Nanobody recognition of a Paraglaciecola MliC family protein

The target was an MliC family protein from Paraglaciecola, or possibly one domain of it.

Target sequence: MFRFHKKYILLIVSMVLTACGQSTEMTSEQEYYEVTYDCERGQPILVHFYKEQELAELIREGQVTELKQEPSASGYYYTNMKVSIRGKGNELTLEIGRMAAITCRAR

Its binding site lay mostly on β-strands, with a few loop residues, and mixed acidic, basic, polar and hydrophobic side chains. The binder was a nanobody of 126 residues, numbered here sequentially rather than by an antibody scheme.

Starting design: EVQLVESGGGLVQPGGSLRLSCAASGRTFSDDSLAWFRQAPGQEREFVAGITRTGNVKLYADSVRGRFTNSRDNSKNTLYLQMNSLRAEDTAVYYCAADTKGSSGRLNEGDFYDYWGQGTLVTVSS

Structure prediction before any mutation:
């Protein structure tokens, strides 16, 4: 299960259109998806995916890790070279250093 | 040259409050992940509070959760730490830190941050 979040950056543009003369307030949105995963080992993890910014925020065991998107043949891949998440559908694979991969599934 | 300058430290009684500020010069904070760390005498520097460059995730050490609030004001290029319900164990030098490289890494690790302030002393005592 995941929740869609929009972050509004309020950009107040005092725009007067010639035809109707109305002021329009423009809002810029920063879209991200929040997904909680249950993992075969360890505590649940929470991930924020920022598709347009090509980054993810991994929240795990009281830590926040920022990860950058990298090319992947299938699904997504976010990494900082020591910690990575890969996934497609409801499955996420977490890798930390040289430890055995951890399979996690979206709640 | 990028410089971070903390202010707002001082002497306060237990149960009191302080607000720390960290002002940046030479760079705009708006795309940086930011944090507060502290170091008590004879102890290792420890993470206190962090905020991601997106502004969407704030992280607090368990010892301060519910008492401290981290915030940023990008229009003033300033990071704040509101400290309430202060205790003797909060006595430390408090440091502001920034990741300016757009790095990937853990917000609660000191090595994530490439710029540090000089610190401001907070003393909680009767």
């Amino acid at each position: 299960m995941f929740r869609f979040h929009k972050k509004y950056i309020l950009l107040i543009v005092s725009m007067v259109l010639t035809a109707c003369g109305q002021s329009t307030e423009m809002t810029s949105e920063q879209e991200y998806y929040e997904v909680t995963y249950d993992c075969e080992r360890g505590q649940p993890i929470l991930v924020h995916f920022y598709k347009e910014q090509e980054l993810a925020e991994l929240i795990r065991e009281g830590q926040v890790t920022e990860l950058k998107q990298e090319p992947s043949a299938s699904g997504y891949y976010y990494t900082n070279m020591k910690v990575s998440i890969r996934g497609k559908g409801n499955e996420l694979t977490l890798e930390i250093g040289r430890m055995a991969a951890i399979t996690c599934r979206a709640r | 040259e990028v410089q971070l300058v903390e202010s707002g430290g001082g002497l306060v009684q237990p149960g009191g409050s302080l607000r720390l500020s960290c002002a940046a010069s030479g760079r705009t904070f708006s795309d940086d992940s930011l944090a507060w760390f502290r170091q008590a005498p004879g102890q290792e520097r420890e993470f206190v509070a962090g905020i991601t460059r997106t502004g969407n995730v704030k992280l607090y050490a368990d010892s301060v959760r519910g008492r401290f609030t981290n915030s940023r004001d990008n229009s003033k290029n300033t990071l704040y730490l509101q400290m309430n319900s202060l205790r003797a164990e909060d006595t430390a030098v408090y440091y502001c830190a920034a990741d300016t490289k757009g790095s990937s890494g853990r917000l609660n690790e000191g090595d994530f941050y490439d710029y540090w302030g000089q610190g401001t002393l907070v003393t909680v005592s009767s």

All structures and effects on binding described here came from computational prediction, with no laboratory measurement.

In the starting complex, the binder's CDR2 lay against target Y50, E57, I59 and V64, while CDR3 paired backbone to backbone with target V64 and E66. Binder S33, in CDR1, also reached target E66. Each round applied one or more substitutions to the running best.

1. In the case of S104W, in CDR3, predicted binding improved. Serine had rested against target L67 and N80. Tryptophan kept these contacts, extended over target L55, E66 and K68, and made a backbone hydrogen bond to N80. The broad indole ring probably covered surface that serine left bare, outweighing the loss of a backbone hydrogen bond between binder G102 and target K68. This design became the running best.

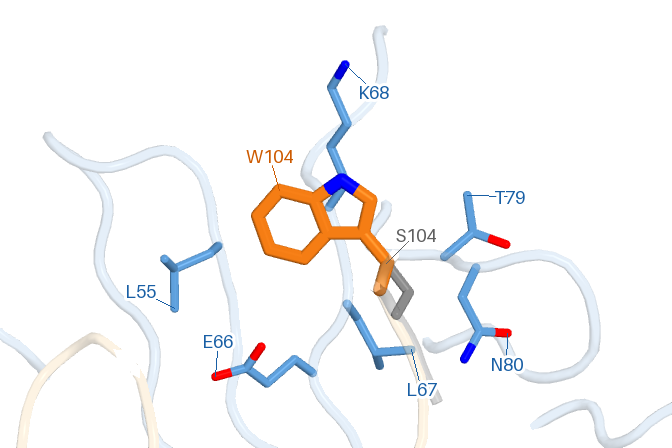
S104W beside target L55, E66, L67, K68 and N80, with the old side chain gray, the new one orange and target residues blue. These views use one predicted model apiece and draw its polar contacts as dashes; the text counts only contacts that most of the models share.

2. For N56D in CDR2, with G105S and L107Y in CDR3, the direction of predicted binding was sharply downward. Binder N56 had touched target K7 and hydrogen-bonded to Y50, while G105 and L107 had supplied the backbone pairing with target E66 and V64. The variant could not be placed reliably. Larger side chains may have crowded the paired backbones, but no single substitution could be blamed, and all were discarded.

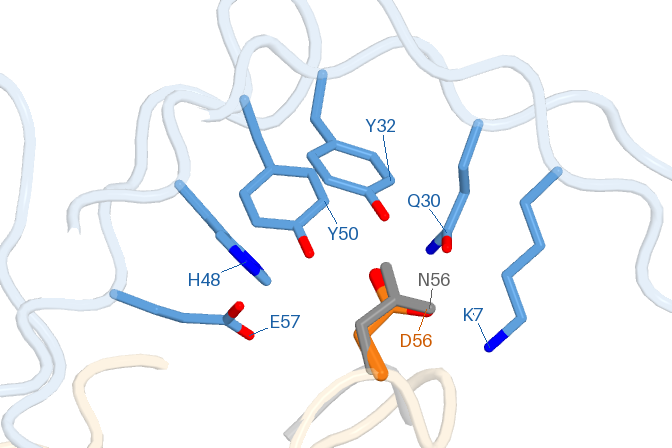
N56D overlaid on the earlier pose, near target K7, Y32, Y50 and E57.

3. The model suggested that W104K greatly hindered recognition of the target. Tryptophan had spanned the patch from target L55 to N80, whereas the lysine variant found no dependable binding position. A flexible, charged chain was presumably a poor replacement for a flat ring, particularly beside the positive target K68. W104 stayed.

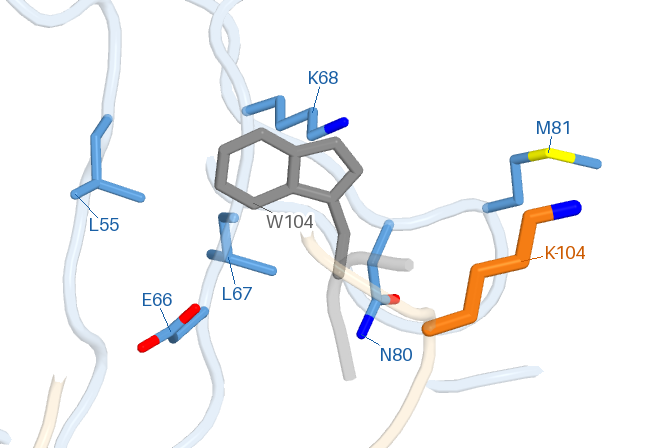
W104K among target L55, E66, L67, K68 and N80.

4. Once the binder acquired R106T, N108D and F112Y, all in CDR3, the complex was expected to be more stable. R106 had only grazed the target, but threonine packed against target Q63 and hydrogen-bonded to T65. The hydroxyl of Y112 added a hydrogen bond to target E66, while D108 lost the one asparagine had made to Q63. The new bonds plausibly outweighed that loss, although the contributions were not separated. All three substitutions entered the running best.

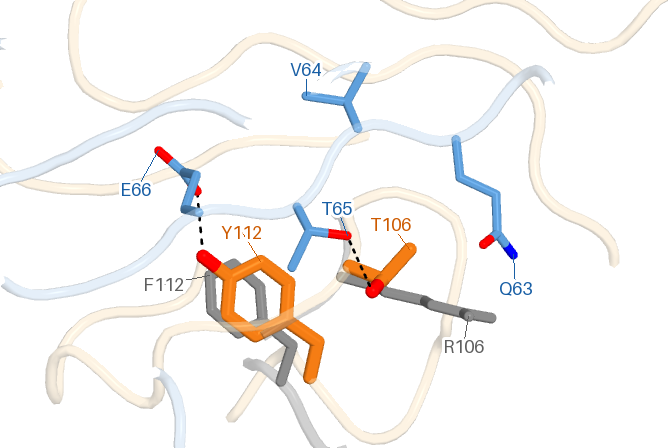
R106T and F112Y with target Q63, V64, T65 and E66.

5. With N56D alone, predicted binding suffered badly. Asparagine had hydrogen-bonded to target Y50, and the aspartate variant gave no trustworthy complex. Aspartate has nearly the same shape, but cannot donate a hydrogen bond and brings negative charge toward target E57; either difference could have mattered. This substitution might by itself have accounted for round 2, and N56 was retained.

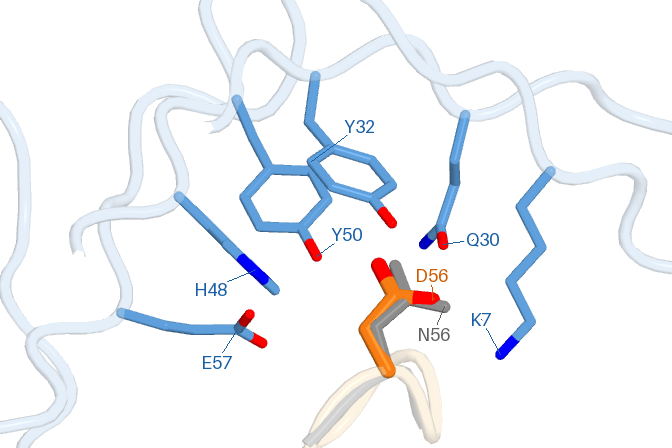
N56D superimposed on the earlier pose, with target K7, Q30, Y50 and E57.

6. For N56Y, computed binding moved downward. Tyrosine packed against target E31, Y32 and Y50 and hydrogen-bonded to E31, but gave up asparagine's bond to Y50. The added contact brought no benefit, suggesting that a compact, well-placed amide suited this edge of the site better than a large ring. The running best was unchanged.

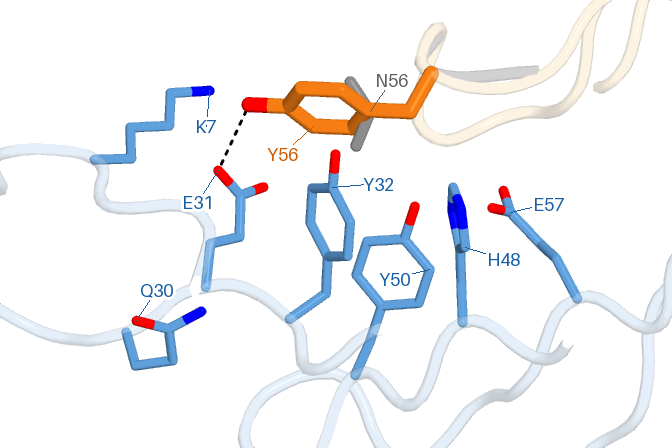
N56Y near target E31, Y32 and Y50.

7. According to the model, S33H in CDR1 and D108S in CDR3 together hindered recognition severely. Histidine leaned on target E66 without keeping serine's hydrogen bond, and S108 lost aspartate's faint contact with target Q63. Binder N56 gained contact with target Y32, but T52 lost its packing on E66, and R53 lost both its packing on L55 and its backbone bond to E66. The bulkier histidine may have disturbed CDR2. Neither substitution was kept.

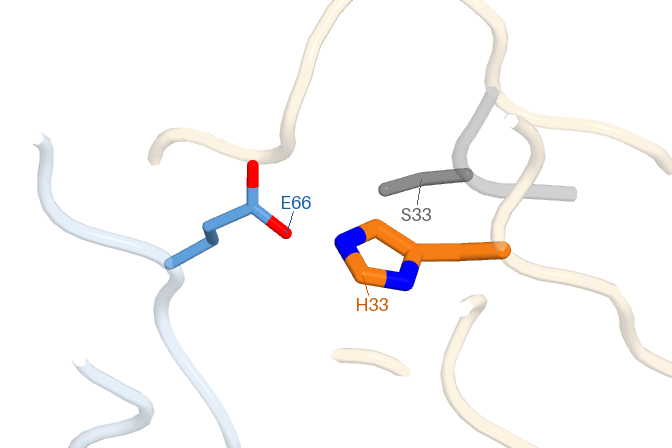
S33H next to target E66.

8. With S33A and the CDR3 substitution D99I in place, the complex was predicted to be far more stable. Alanine gave up the hydrogen bond to target E66, and neither residue at position 99 made steady target contact. Elsewhere, binder R53 gained packing on E66, and D108 gained a hydrogen bond to target Q63. D99 had lain near E66 in the starting design, so removing its charge may have eased repulsion, but direct contacts did not explain so large a gain. The pair was carried forward, with the credit undivided.

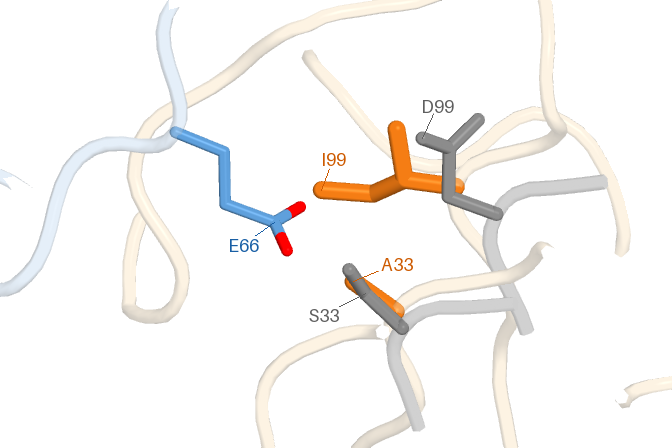
S33A and D99I in relation to target E66.

9. As for T106V, predicted binding suffered. Valine, nearly identical to threonine in shape, packed against target Q63 and T65 but could not hydrogen-bond to T65. Since a hydroxyl had simply been exchanged for a methyl group, the comparison pointed to that bond as useful. T106 remained.

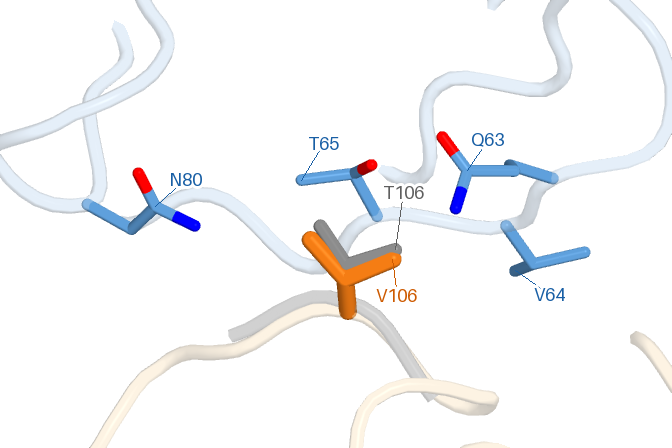
T106V alongside target Q63, V64 and T65.

10. For R53I and V57L, both in CDR2, the predicted trend in binding was steeply downward. R53 had packed on target L55 and held E66 through a salt bridge and a backbone hydrogen bond, while V57 had fitted against target I59 and V64. No convincing arrangement emerged for the variant. Loss of the charge pair was a likely cause, though leucine may also have fitted poorly. Both were dropped.

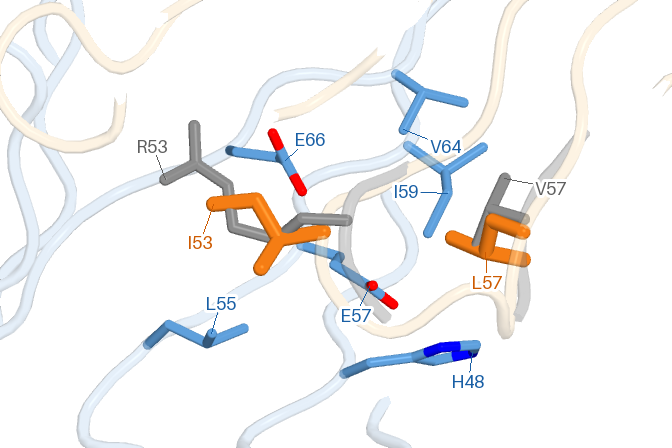
R53I and V57L facing target L55, E57, I59, V64 and E66.

11. Modelling indicated that N56I, G105D and D108K strongly impaired recognition. I56 traded hydrogen bonds to target K7 and Y50 for packing on Y50, Q53 and L55, and K108 touched target Q63 without hydrogen-bonding. D105 kept the backbone pairing but set a negative charge beside target E66. The binder shifted, with its T52 leaving target E57 and hydrogen-bonding to E66. Repulsion and lost polar anchors probably both contributed, and the running best stood.

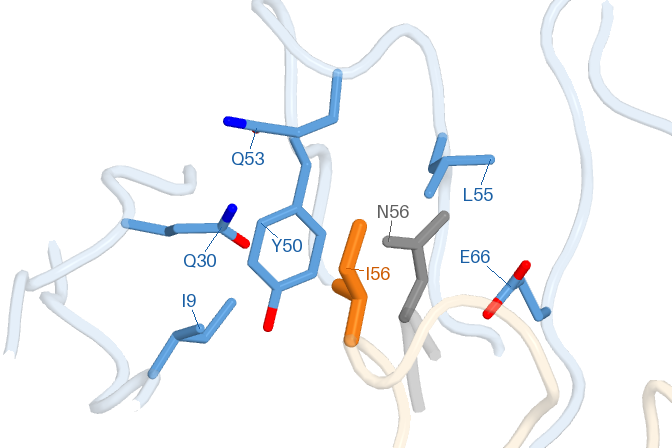
N56I with target Y50, Q53 and L55, the old binder laid onto the new pose.

12. Given T54S in CDR2, with L107D and Y112S in CDR3, the complex was expected to be much less stable. S54 hydrogen-bonded to target Y50 and E57 but lost threonine's packing on L55 and E57. D107 lost leucine's packing and its backbone pairing with target V64, and S112 lost a marginal contact. The binder moved, its W104 leaving target L55 and pairing with V64. An acid was probably ill suited to leucine's place between target V64 and E66. None of these substitutions was adopted.

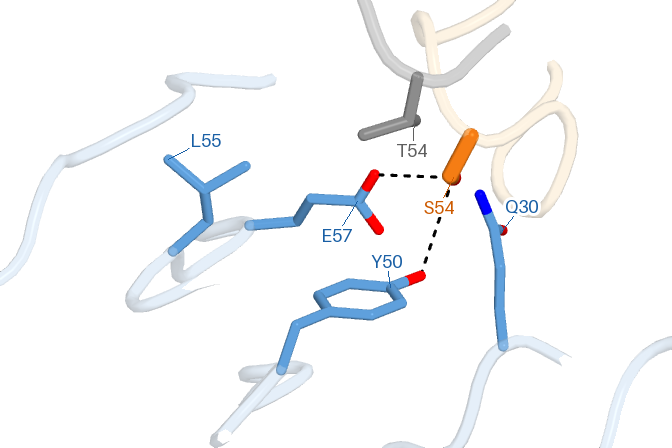
T54S beside target Y50, L55 and E57.

13. When A33S, T52I and T106I were combined, predicted binding fell heavily, and the position of the binder became uncertain. The threonines had hydrogen-bonded to target E57 and T65, respectively, which isoleucine side chains cannot do. The loss at 106 echoed round 9, but the effect of restoring S33, next to target E66, could not be read from this mixture. The variant was set aside.

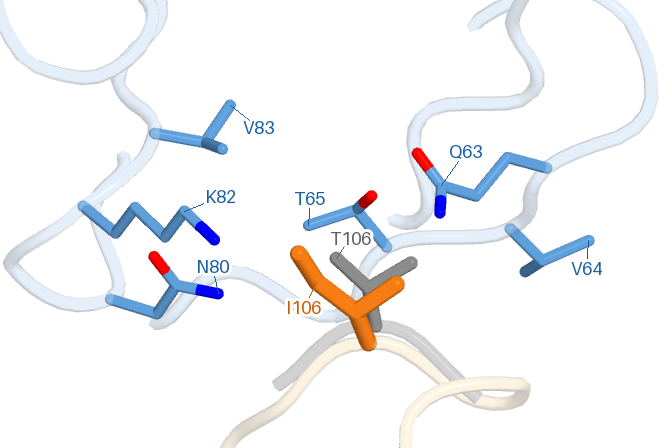
T106I near target Q63, T65 and N80.

14. For W104K with T106E, computed binding again went far downward, and no reliable complex was obtained. The pair removed both the ring lying over target L55, L67 and K68 and the hydroxyl bonded to target T65. Lysine alone had been enough to undo the predicted complex in round 3, so little could be learned about glutamate. The running best was retained.

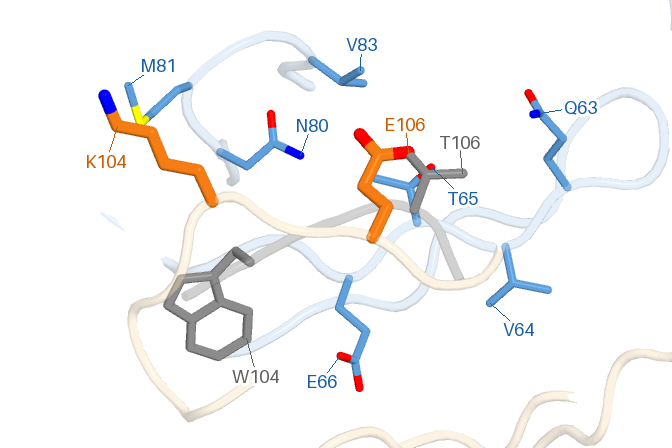
W104K and T106E placed on the earlier pose, with target Q63, T65, E66 and N80.

15. In the model, T52G in CDR2 and E109T in CDR3 weakened recognition considerably. T52 had hydrogen-bonded to target E57 and packed against E57 and E66, whereas glycine scarcely reached E66. Position 109 only brushed target Q63, before and after. The lost threonine was thus the likelier cause, although it was not tested alone. Neither change was carried forward.

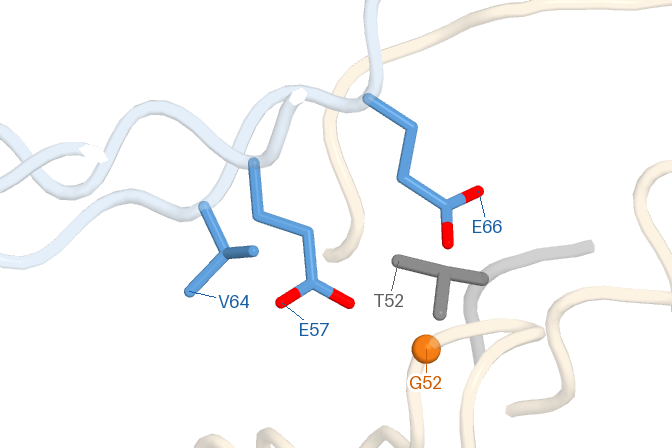
T52G with target E57, V64 and E66.

16. With N56T, V57I and W104P, the modelled complex was far less stable. T56 kept the hydrogen bond to target Y50 but not that to K7, and I57 extended its packing to target H48 and E57. Proline retained much of tryptophan's patch but lost target L55 and the backbone bond to N80. Binder T54 also lost its packing on target E57. These losses apparently outweighed the added contacts, and the variant was not kept.

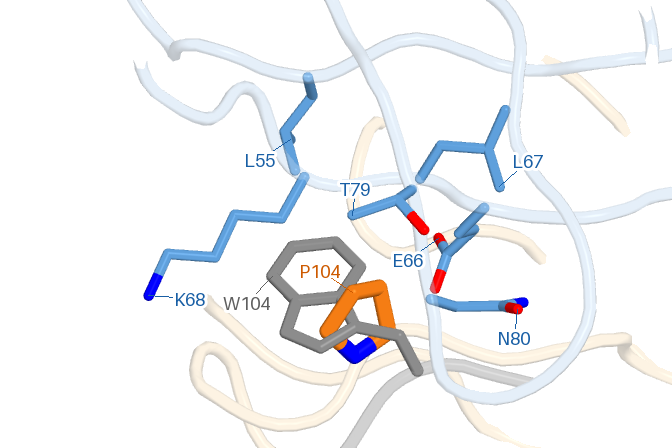
W104P among target L55, E66, L67, K68 and N80.

The best design overall was that of round 8, carrying S33A, D99I, S104W, R106T, N108D and F112Y. Its interface was modelled with confidence, and its predicted binding far exceeded that of the starting design.

Final design: EVQLVESGGGLVQPGGSLRLSCAASGRTFSDDALAWFRQAPGQEREFVAGITRTGNVKLYADSVRGRFTNSRDNSKNTLYLQMNSLRAEDTAVYYCAAITKGSWGTLDEGDYYDYWGQGTLVTVSS

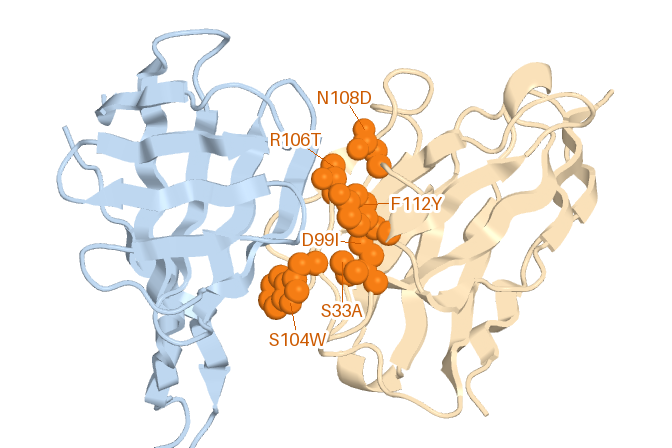
The final complex, with the target pale blue, the binder pale orange and side chains differing from the start as orange spheres.

The predictions favored a binder that gripped the strand around target V64 and E66 with both CDR2 and CDR3. Single substitutions gave the clearest preferences: a broad aromatic ring at binder 104 over target L55, L67 and K68, a threonine hydroxyl at 106 for target T65, and a small neutral amide at 56 for target Y50.

Combined substitutions supported the rest less directly. The preferred binder kept T52 and T54 to hydrogen-bond with target E57, R53 to pair with E66, and V57 against target I59 and V64. G105 and the hydrophobic L107 maintained the backbone pairing, D108 reached target Q63, and A33 with an uncharged I99 was favored as a pair. The predictions argued against lysine at 104, aspartate or tyrosine at 56 and, more tentatively, bulk at 33, acids near target E66, and the loss of hydroxyls that met polar target residues.